Scientist: The target is the damage-inducible protein YebG from Gammaproteobacteria.

Target sequence: MAVETRYVVMRKGVEVETFMDKKAADEYDKMLDMADNLAEMFQHAPVELSEALQEELSIYLAQNREEVLIALQAKKPKPINKVKADNKAKKVEDLDTNKKASDAA

Starting minibinder sequence: STYRVRISAPSPDLMRIEVTLLRPREPRVTTRIDDSPEAILRLYRRGPRGFREAGLSPEEARIVHQAMARFVRETGFEIRRRYVVEDIVRDEN

A model of the two together, with the target as the first chain:
């Protein structure tokens, strides 16, 4: 007897994703919680969005939340672990900013 | 025969077991149990006999009991309102 086990994620009564690994299903379920929070925020936006667009955008942002957080910090994305030293680099790069460095010269 | 067994616990008071016979033409739901987790656990603790006494055929009682064993082991009865644990069971020996 052969048995295959799957974890079927449900959203609003519909099957949306299937995983072979419980941890992956749990992570997807957590992402959907974040999407729900974002959808509520969109309901107060000064832009008219259909329910379908709110859903799609909310899931997109939740799936890409790491990039969203980087964008909200107004910092350039970094490909490696040098982010930990950015405060020192920021002080040096502020000297390169247009107005402060010009005045000192 | 190929069966689909779906087990979920969408709330602390509700657990669902659904058995579907998968046929080439049209799947057929053969069993549905909706009850509290405690009631279903009581059936499970008696081995396949518990489910037979609840009305399942000997084959389905065995399949459901094995699916419940996997569900208990894998989830520990944690409630995940957004997913269903699904077993596809093929009797191929």
């Amino acid at each position: 007897m052969a048995v295959e086990t799957r974890y079927v994620v449900m959203r609003k009564g519909v099957e949306v994703e299937t995983f072979m690994d419980k941890k992956a299903a749990d992570e997807y379920d957590k992402m959907l919680d974040m999407a729900d929070n974002l959808a509520e925020m969109f309901q107060h936006a000064p832009v008219e969005l259909s329910e379908a667009l709110q859903e799609e955008l909310s899931i997109y942002l939740a799936q890409n939340r790491e990039e969203v957080l980087i964008a909200l910090q107004a910092k350039k994305p970094k490909p490696i672990n040098k982010v930990k030293a950015d405060n020192k680099a920021k002080k040096v790069e502020d000297l390169d900013t247009n107005k402060k460095a010009s005045d000192a010269a | 025969s190929t069966y689909r067994v779906r087990i979920s616990a969408p709330s602390p008071d509700l657990m669902r077991i659904e058995v579907t016979l998968l046929r080439p033409r049209e799947p057929r739901v053969t069993t549905r149990i909706d009850d509290s987790p405690e009631a279903i656990l009581r059936l499970y603790r008696r081995g396949p006999r518990g489910f037979r006494e609840a009305g399942l055929s000997p084959e389905e009682a065995r399949i459901v009991h094995q699916a419940m064993a996997r569900f208990v082991r894998e989830t520990g009865f944690e409630i995940r309102r957004r997913y269903v644990v699904e077993d596809i069971v093929r009797d191929e020996n």

All the structures and outcomes here come from computation, and none from measurement.

What does the binder mutation R62->P, in the third helix, do?

Colleague: It is computed to be neutral. R62 only grazes the target's M1, and proline makes no lasting contact, so the arginine seems to add little to the interface. The starting sequence remains our working design.

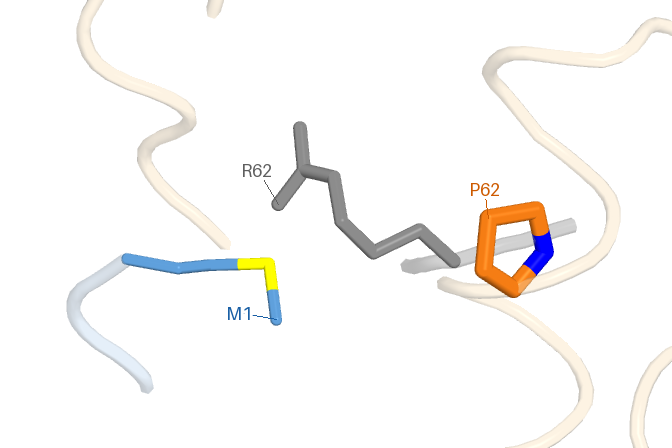
R62->P near target M1, with the old side chain in gray, the new one in orange and the target residue in blue. The close-ups each come from a single predicted structure, whose polar contacts are dashed; the text follows the consensus of the predictions, so the two can differ.

Scientist: What about E86->I, in the binder's fourth strand?

Colleague: That mutation is computed to be unfavorable. E86 pairs its backbone with the target's R6, forms a salt bridge with that arginine and rests against target V8. With isoleucine, the binder has no reliable placement. Isoleucine generally suits a strand, so the lost charge pairing is a plausible cause.

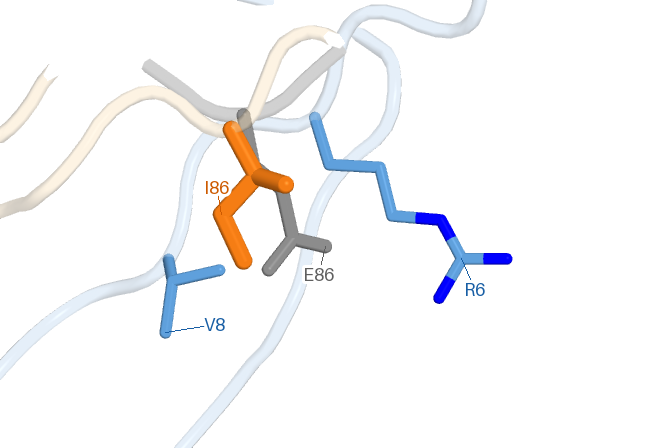
E86->I with target R6 and V8.

Scientist: And R90->L, farther along that strand?

Colleague: Leucine there is computed to be unfavorable, so R90 stays. Both residues make the same backbone hydrogen bond to the target's A2, and the contacts don't explain the difference.

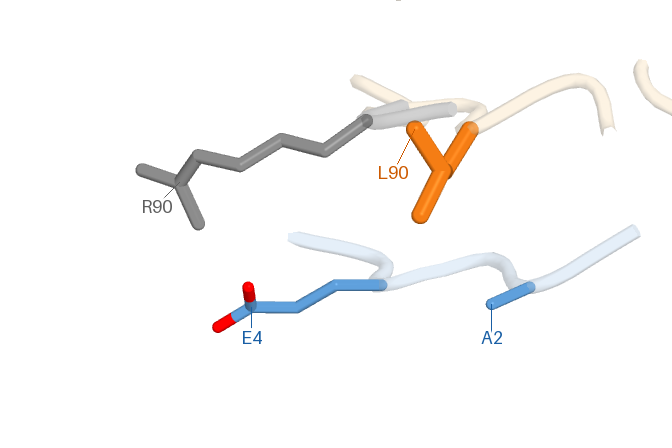
R90->L beside target A2 and E4.

Scientist: Back at position 86, how does E86->T fare?

Colleague: It is computed to be strongly unfavorable, and the modelled complex becomes uncertain. Threonine is polar, but it is short and uncharged and cannot replace the salt bridge to target R6. Like isoleucine, it branches next to the backbone, so both may lack the reach as well as the charge of glutamate.

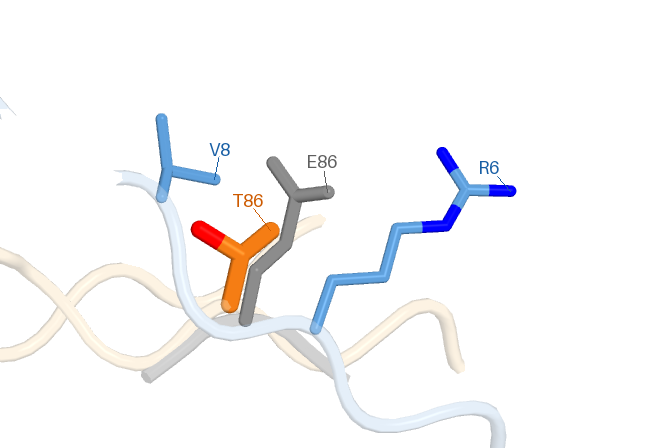
E86->T alongside target R6 and V8.

Scientist: What happens with I88->E in the same strand?

Colleague: This design is computed to be unfavorable. I88 pairs through its backbone with the target's E4, while the glutamate version cannot be placed with confidence. Glutamate favors strands less than isoleucine does, and it would bring a negative charge near E4. Either effect could disturb the pairing.

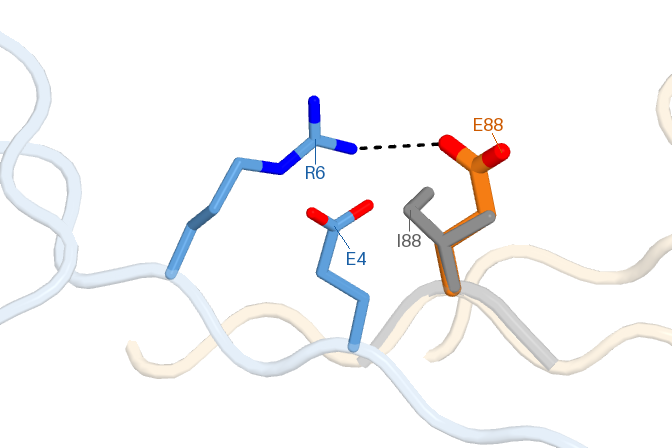
I88->E with target E4 and R6.

Scientist: How about V84->S, nearer the beginning of the strand?

Colleague: Serine is computed to be highly unfavorable. V84 makes a backbone hydrogen bond to target V8 and lays its side chain against target M10. No dependable arrangement emerges with serine, which probably gives up both nonpolar contact and valine's preference for an extended backbone.

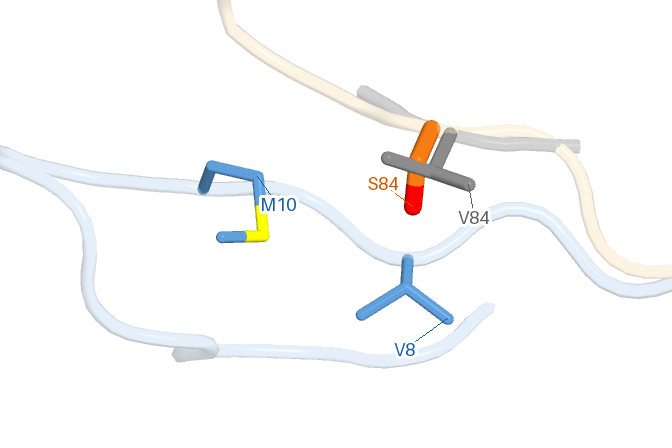
V84->S next to target V8 and M10.

Scientist: What does V89->N do toward the strand's other end?

Colleague: It is computed to be unfavorable by a wide margin. V89 nestles against the target's M1 and V3, and with asparagine the binder's position is unclear. A polar amide is likely a poor partner for those hydrophobic side chains, which cannot replace the hydrogen bonds it makes with water.

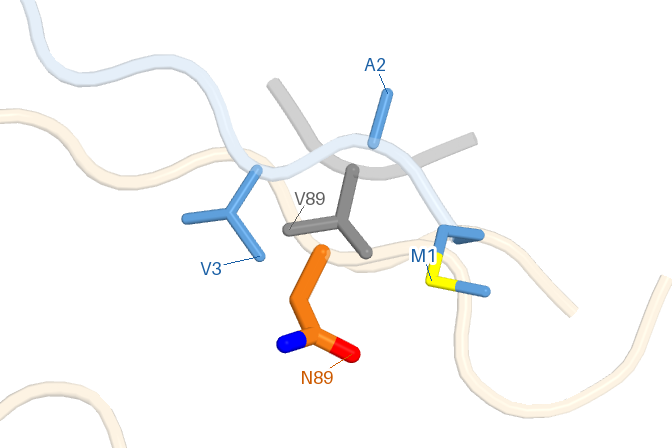
V89->N with target M1, A2 and V3.

Scientist: And a small nonpolar residue there, V89->A?

Colleague: That is computed to be strongly unfavorable too, again without a trustworthy placement. Alanine's single methyl group offers much less surface to target M1 and V3. Together, the two designs suggest that this position needs bulk as well as hydrophobicity, and perhaps valine's strand preference. We keep V89.

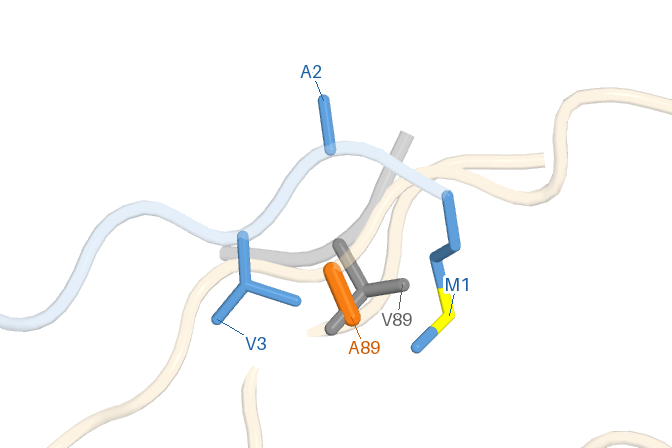
V89->A beside target M1, A2 and V3.

Scientist: What about R82->N, in the loop leading into that strand?

Colleague: This mutation is computed to be favorable, and it enters the working design. R82 forms salt bridges with the target's D29, D33 and D36 and touches its L32, but also sits near the positive target R11. Asparagine keeps the backbone hydrogen bond to target M10, and still touches and hydrogen bonds to D29. Elsewhere, binder R80 gains contact with target D29, and binder Y83 with target D26. Relief of the repulsion, along with that closer fit, may outweigh the lost salt bridges.

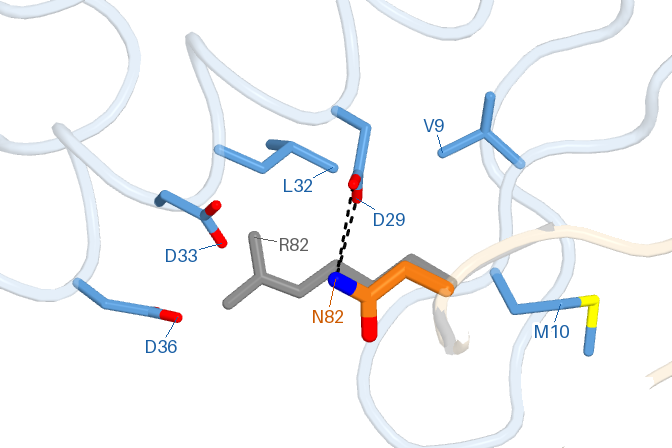
R82->N among target M10, D29, L32, D33 and D36.

Scientist: How do R28->Q, in a binder loop, and D35->A, in its third strand, do together?

Colleague: The pair is computed to be favorable, and both are carried forward. Neither position has a persistent target contact before or after. New contacts appear elsewhere: binder E78 and N82 make hydrogen bonds involving the backbone with target K22 and D29, respectively, and binder R81 forms a salt bridge with target D33. The effect looks indirect, and neither mutation can be credited alone.

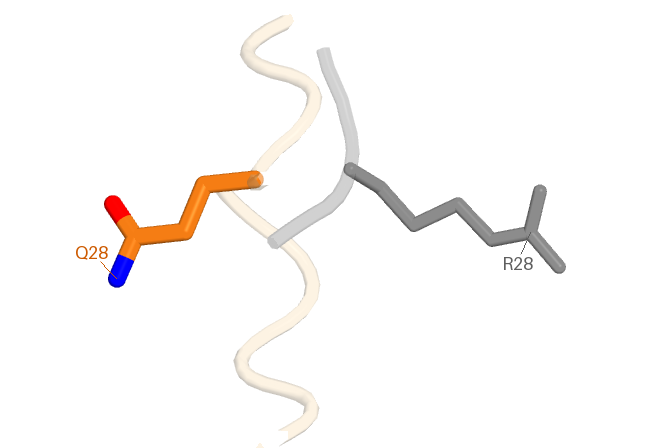
R28->Q, with the old binder laid onto the new pose and no target residue close enough to draw.

Scientist: From that working design, what does N82->M give?

Colleague: A design that is computed to be unfavorable. N82 hydrogen bonds to the target's M10 and D29 and lies against its D29 and L32. Methionine holds none of these contacts, and the binder sits differently. A compact polar side chain may suit this spot better than a long one, whether methionine or arginine.

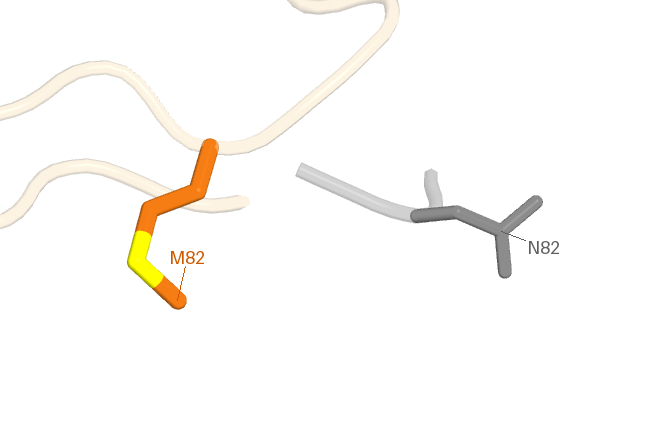
N82->M, with the earlier binder superimposed on the new pose and no target residue in drawing range.

Scientist: Suppose the binder takes R81->Y in the loop and V84->L in the strand?

Colleague: Together they are computed to be unfavorable. R81's salt bridges to target D33 and D36 disappear, as does V84's backbone bond to target V8, and neither new residue settles against the target. The binder shifts, and its E78 and R80 lose contacts too. The missing charge, leucine's weaker strand preference or both could be responsible.

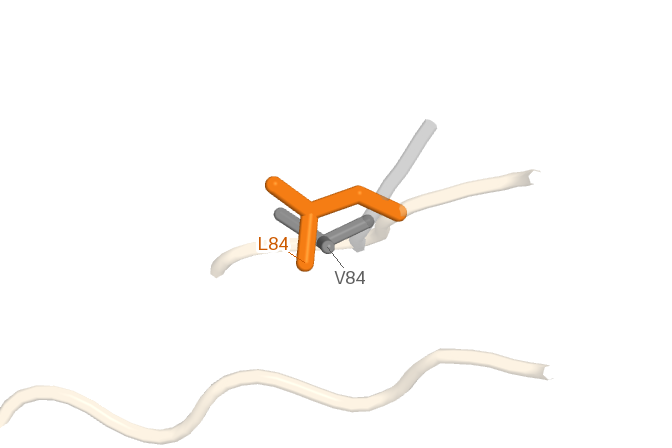
V84->L, with the old binder overlaid on the new pose and no target residue near enough to show.

Scientist: And R81->Y combined with the strand mutation D87->H?

Colleague: That combination is also computed to be unfavorable. D87 touches the target's V3 and hydrogen bonds to its T5, while R81 pairs with its D33 and D36. The mutated binder takes a different position, where neither tyrosine nor histidine keeps a contact. R81->Y is common to both designs, but it never appears alone, so its share is unknown.

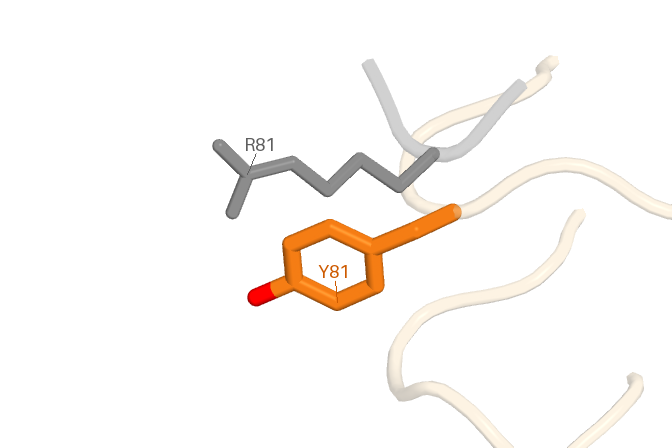
R81->Y, with the previous binder laid onto the new pose and no target residue close enough to include.

Scientist: What comes of E78->Q in the binder's loop with D87->P?

Colleague: They are computed to be very unfavorable. E78's backbone hydrogen bond to target K22 goes, along with D87's contacts to target V3 and T5, and the replacements make no stable ones. The binder shifts, also costing its R80, R81 and N82 some contacts. Proline lacks a backbone amide hydrogen and tends to disrupt strands, which makes it a suspect, though the two effects aren't separated.

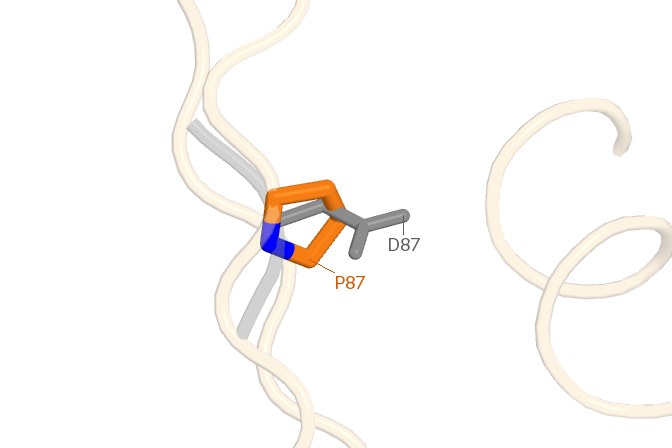
D87->P, with the old binder superimposed on the new pose and no target residue within drawing distance.

Scientist: How about E86->D with R90->Y, both in the fourth strand?

Colleague: The result is computed to be strongly unfavorable. Aspartate retains the backbone bond to target R6 but loses glutamate's salt bridge and its packing against target R6 and V8. Tyrosine keeps the backbone bond to target A2 and adds some contact with it. The binder shifts, and its E78, R80 and R81 lose interactions. Aspartate may be too short despite its matching charge, which fits the other designs at position 86, but tyrosine could contribute too.

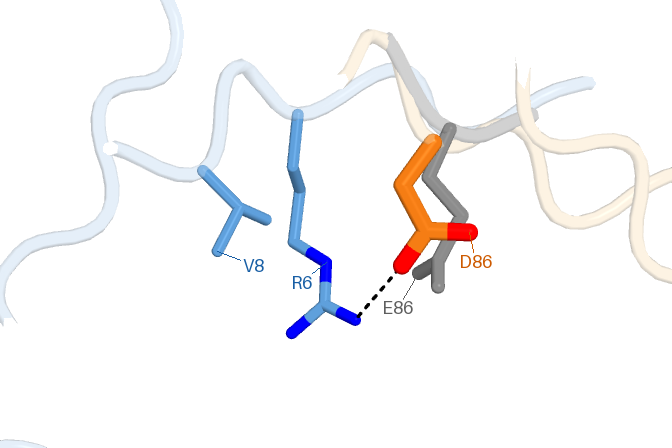
E86->D with target R6 and V8, the old binder laid onto the new pose.

Scientist: What does Y83->I do, where the fourth strand begins?

Colleague: Isoleucine is computed to be favorable and joins the working design. Y83 lies between the target's strand, at Y7 and V9, and its helix, at A25 and D26, with a hydrogen bond to D26. Isoleucine keeps Y7, V9 and A25 and touches target D29 in place of D26. Binder V84 regains contact with target M10, although binder E78 loses its bond to target K22 and binder R81 loses its salt bridges. A smaller hydrophobic side chain may let the strands fit together well enough to compensate.

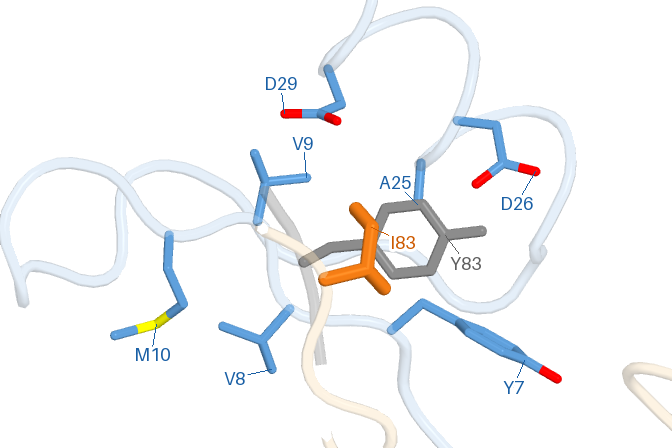
Y83->I amid target Y7, V9, A25, D26 and D29.

Scientist: And its isomer, with I83->L?

Colleague: The swap is computed to be about neutral, so I83 stays. Leucine still meets the target's V9, A25 and D29, and trades its Y7 for D26. The site seems to accept either shape of medium-sized aliphatic side chain.

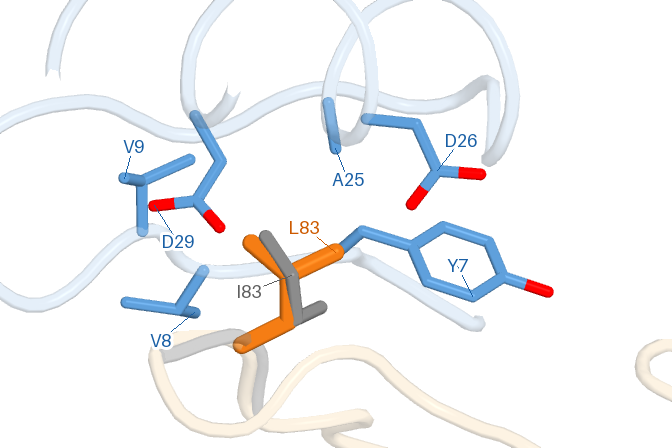
I83->L with target Y7, V9, A25, D26 and D29.

Scientist: What about mutating both binder neighbors, N82->G and V84->E?

Colleague: That design is computed to be markedly unfavorable. In the working design, N82 pairs its backbone with target M10 and touches target R11, while V84 pairs with target V8 and leans on M10. Neither replacement maintains a contact, and the binder sits in another orientation. Glycine may loosen the loop, and glutamate puts a charge where valine makes a nonpolar contact, but the loss can't be assigned to either alone.

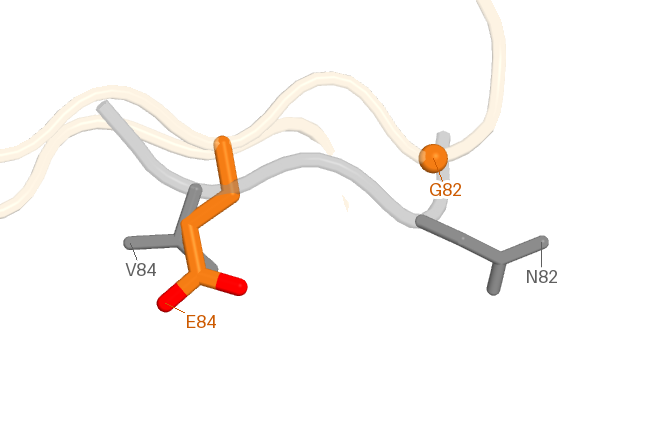
N82->G and V84->E, with the old binder overlaid on the new pose and no target residue close enough to draw.

Scientist: How does R81->K fare in the binder's loop?

Colleague: It is computed to make little difference, and we keep R81. In this working design the arginine has no consistent target contact, and lysine has none either. The mutation also preserves the positive charge, so there is probably little to disturb.

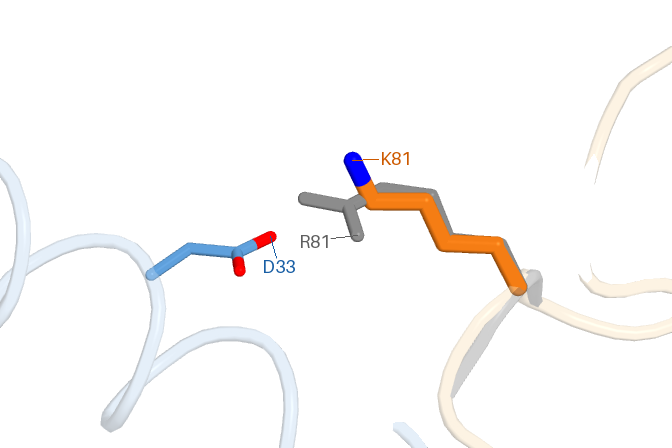
R81->K near target D33.

Scientist: Which design comes out best overall?

Colleague: The one carrying R28->Q, D35->A, R82->N and Y83->I. It is computed to be far more favorable than the start, and its interface is predicted with confidence.

Its sequence is: STYRVRISAPSPDLMRIEVTLLRPREPQVTTRIDASPEAILRLYRRGPRGFREAGLSPEEARIVHQAMARFVRETGFEIRRNIVVEDIVRDEN

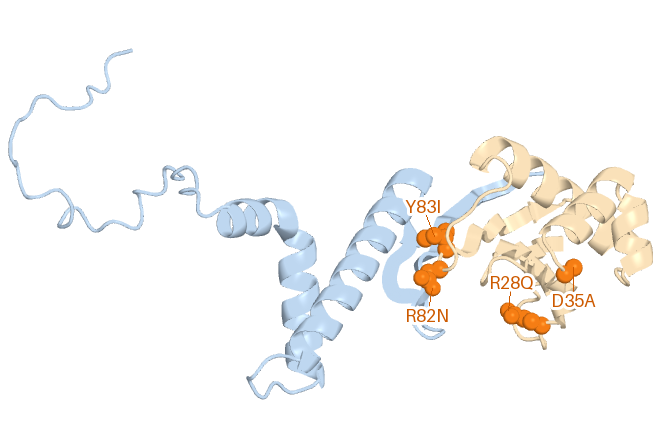
The whole final complex, with the target in pale blue, the binder in pale orange and the side chains that differ from the start as orange spheres.

Scientist: So what does this target want from a binder?

Colleague: The predictions favor a strand that pairs with the target's N-terminal strand. Binder positions 82, 84, 86, 88 and 90 make backbone hydrogen bonds to target M10, V8, R6, E4 and A2, respectively. Around them, binder V85 rests on target Y7 and binder D87 hydrogen bonds to target T5. Salt bridges link binder R80 to target D29 and D33, and binder R6 to target E15, though none of these supporting residues is mutated alone.

For the binder's side chains, the predictions favor a compact, neutral, polar residue at 82, and isoleucine or leucine at 83, between the target's strand and helix. They favor valine at 84 against target M10, valine at 89 against target M1 and V3, and isoleucine at 88. Glutamate is preferred at 86, although its salt bridge is absent from the final model, and arginine at 90, for reasons the contacts leave open.

They argue against polar replacements at 84, 88 and 89, a smaller side chain at 89, isoleucine or threonine at 86, long side chains at 82 and, probably, proline within the strand. Extra salt bridges to the target's acidic helix appear to matter less to predicted binding than a well-paired strand with snug hydrophobic contacts.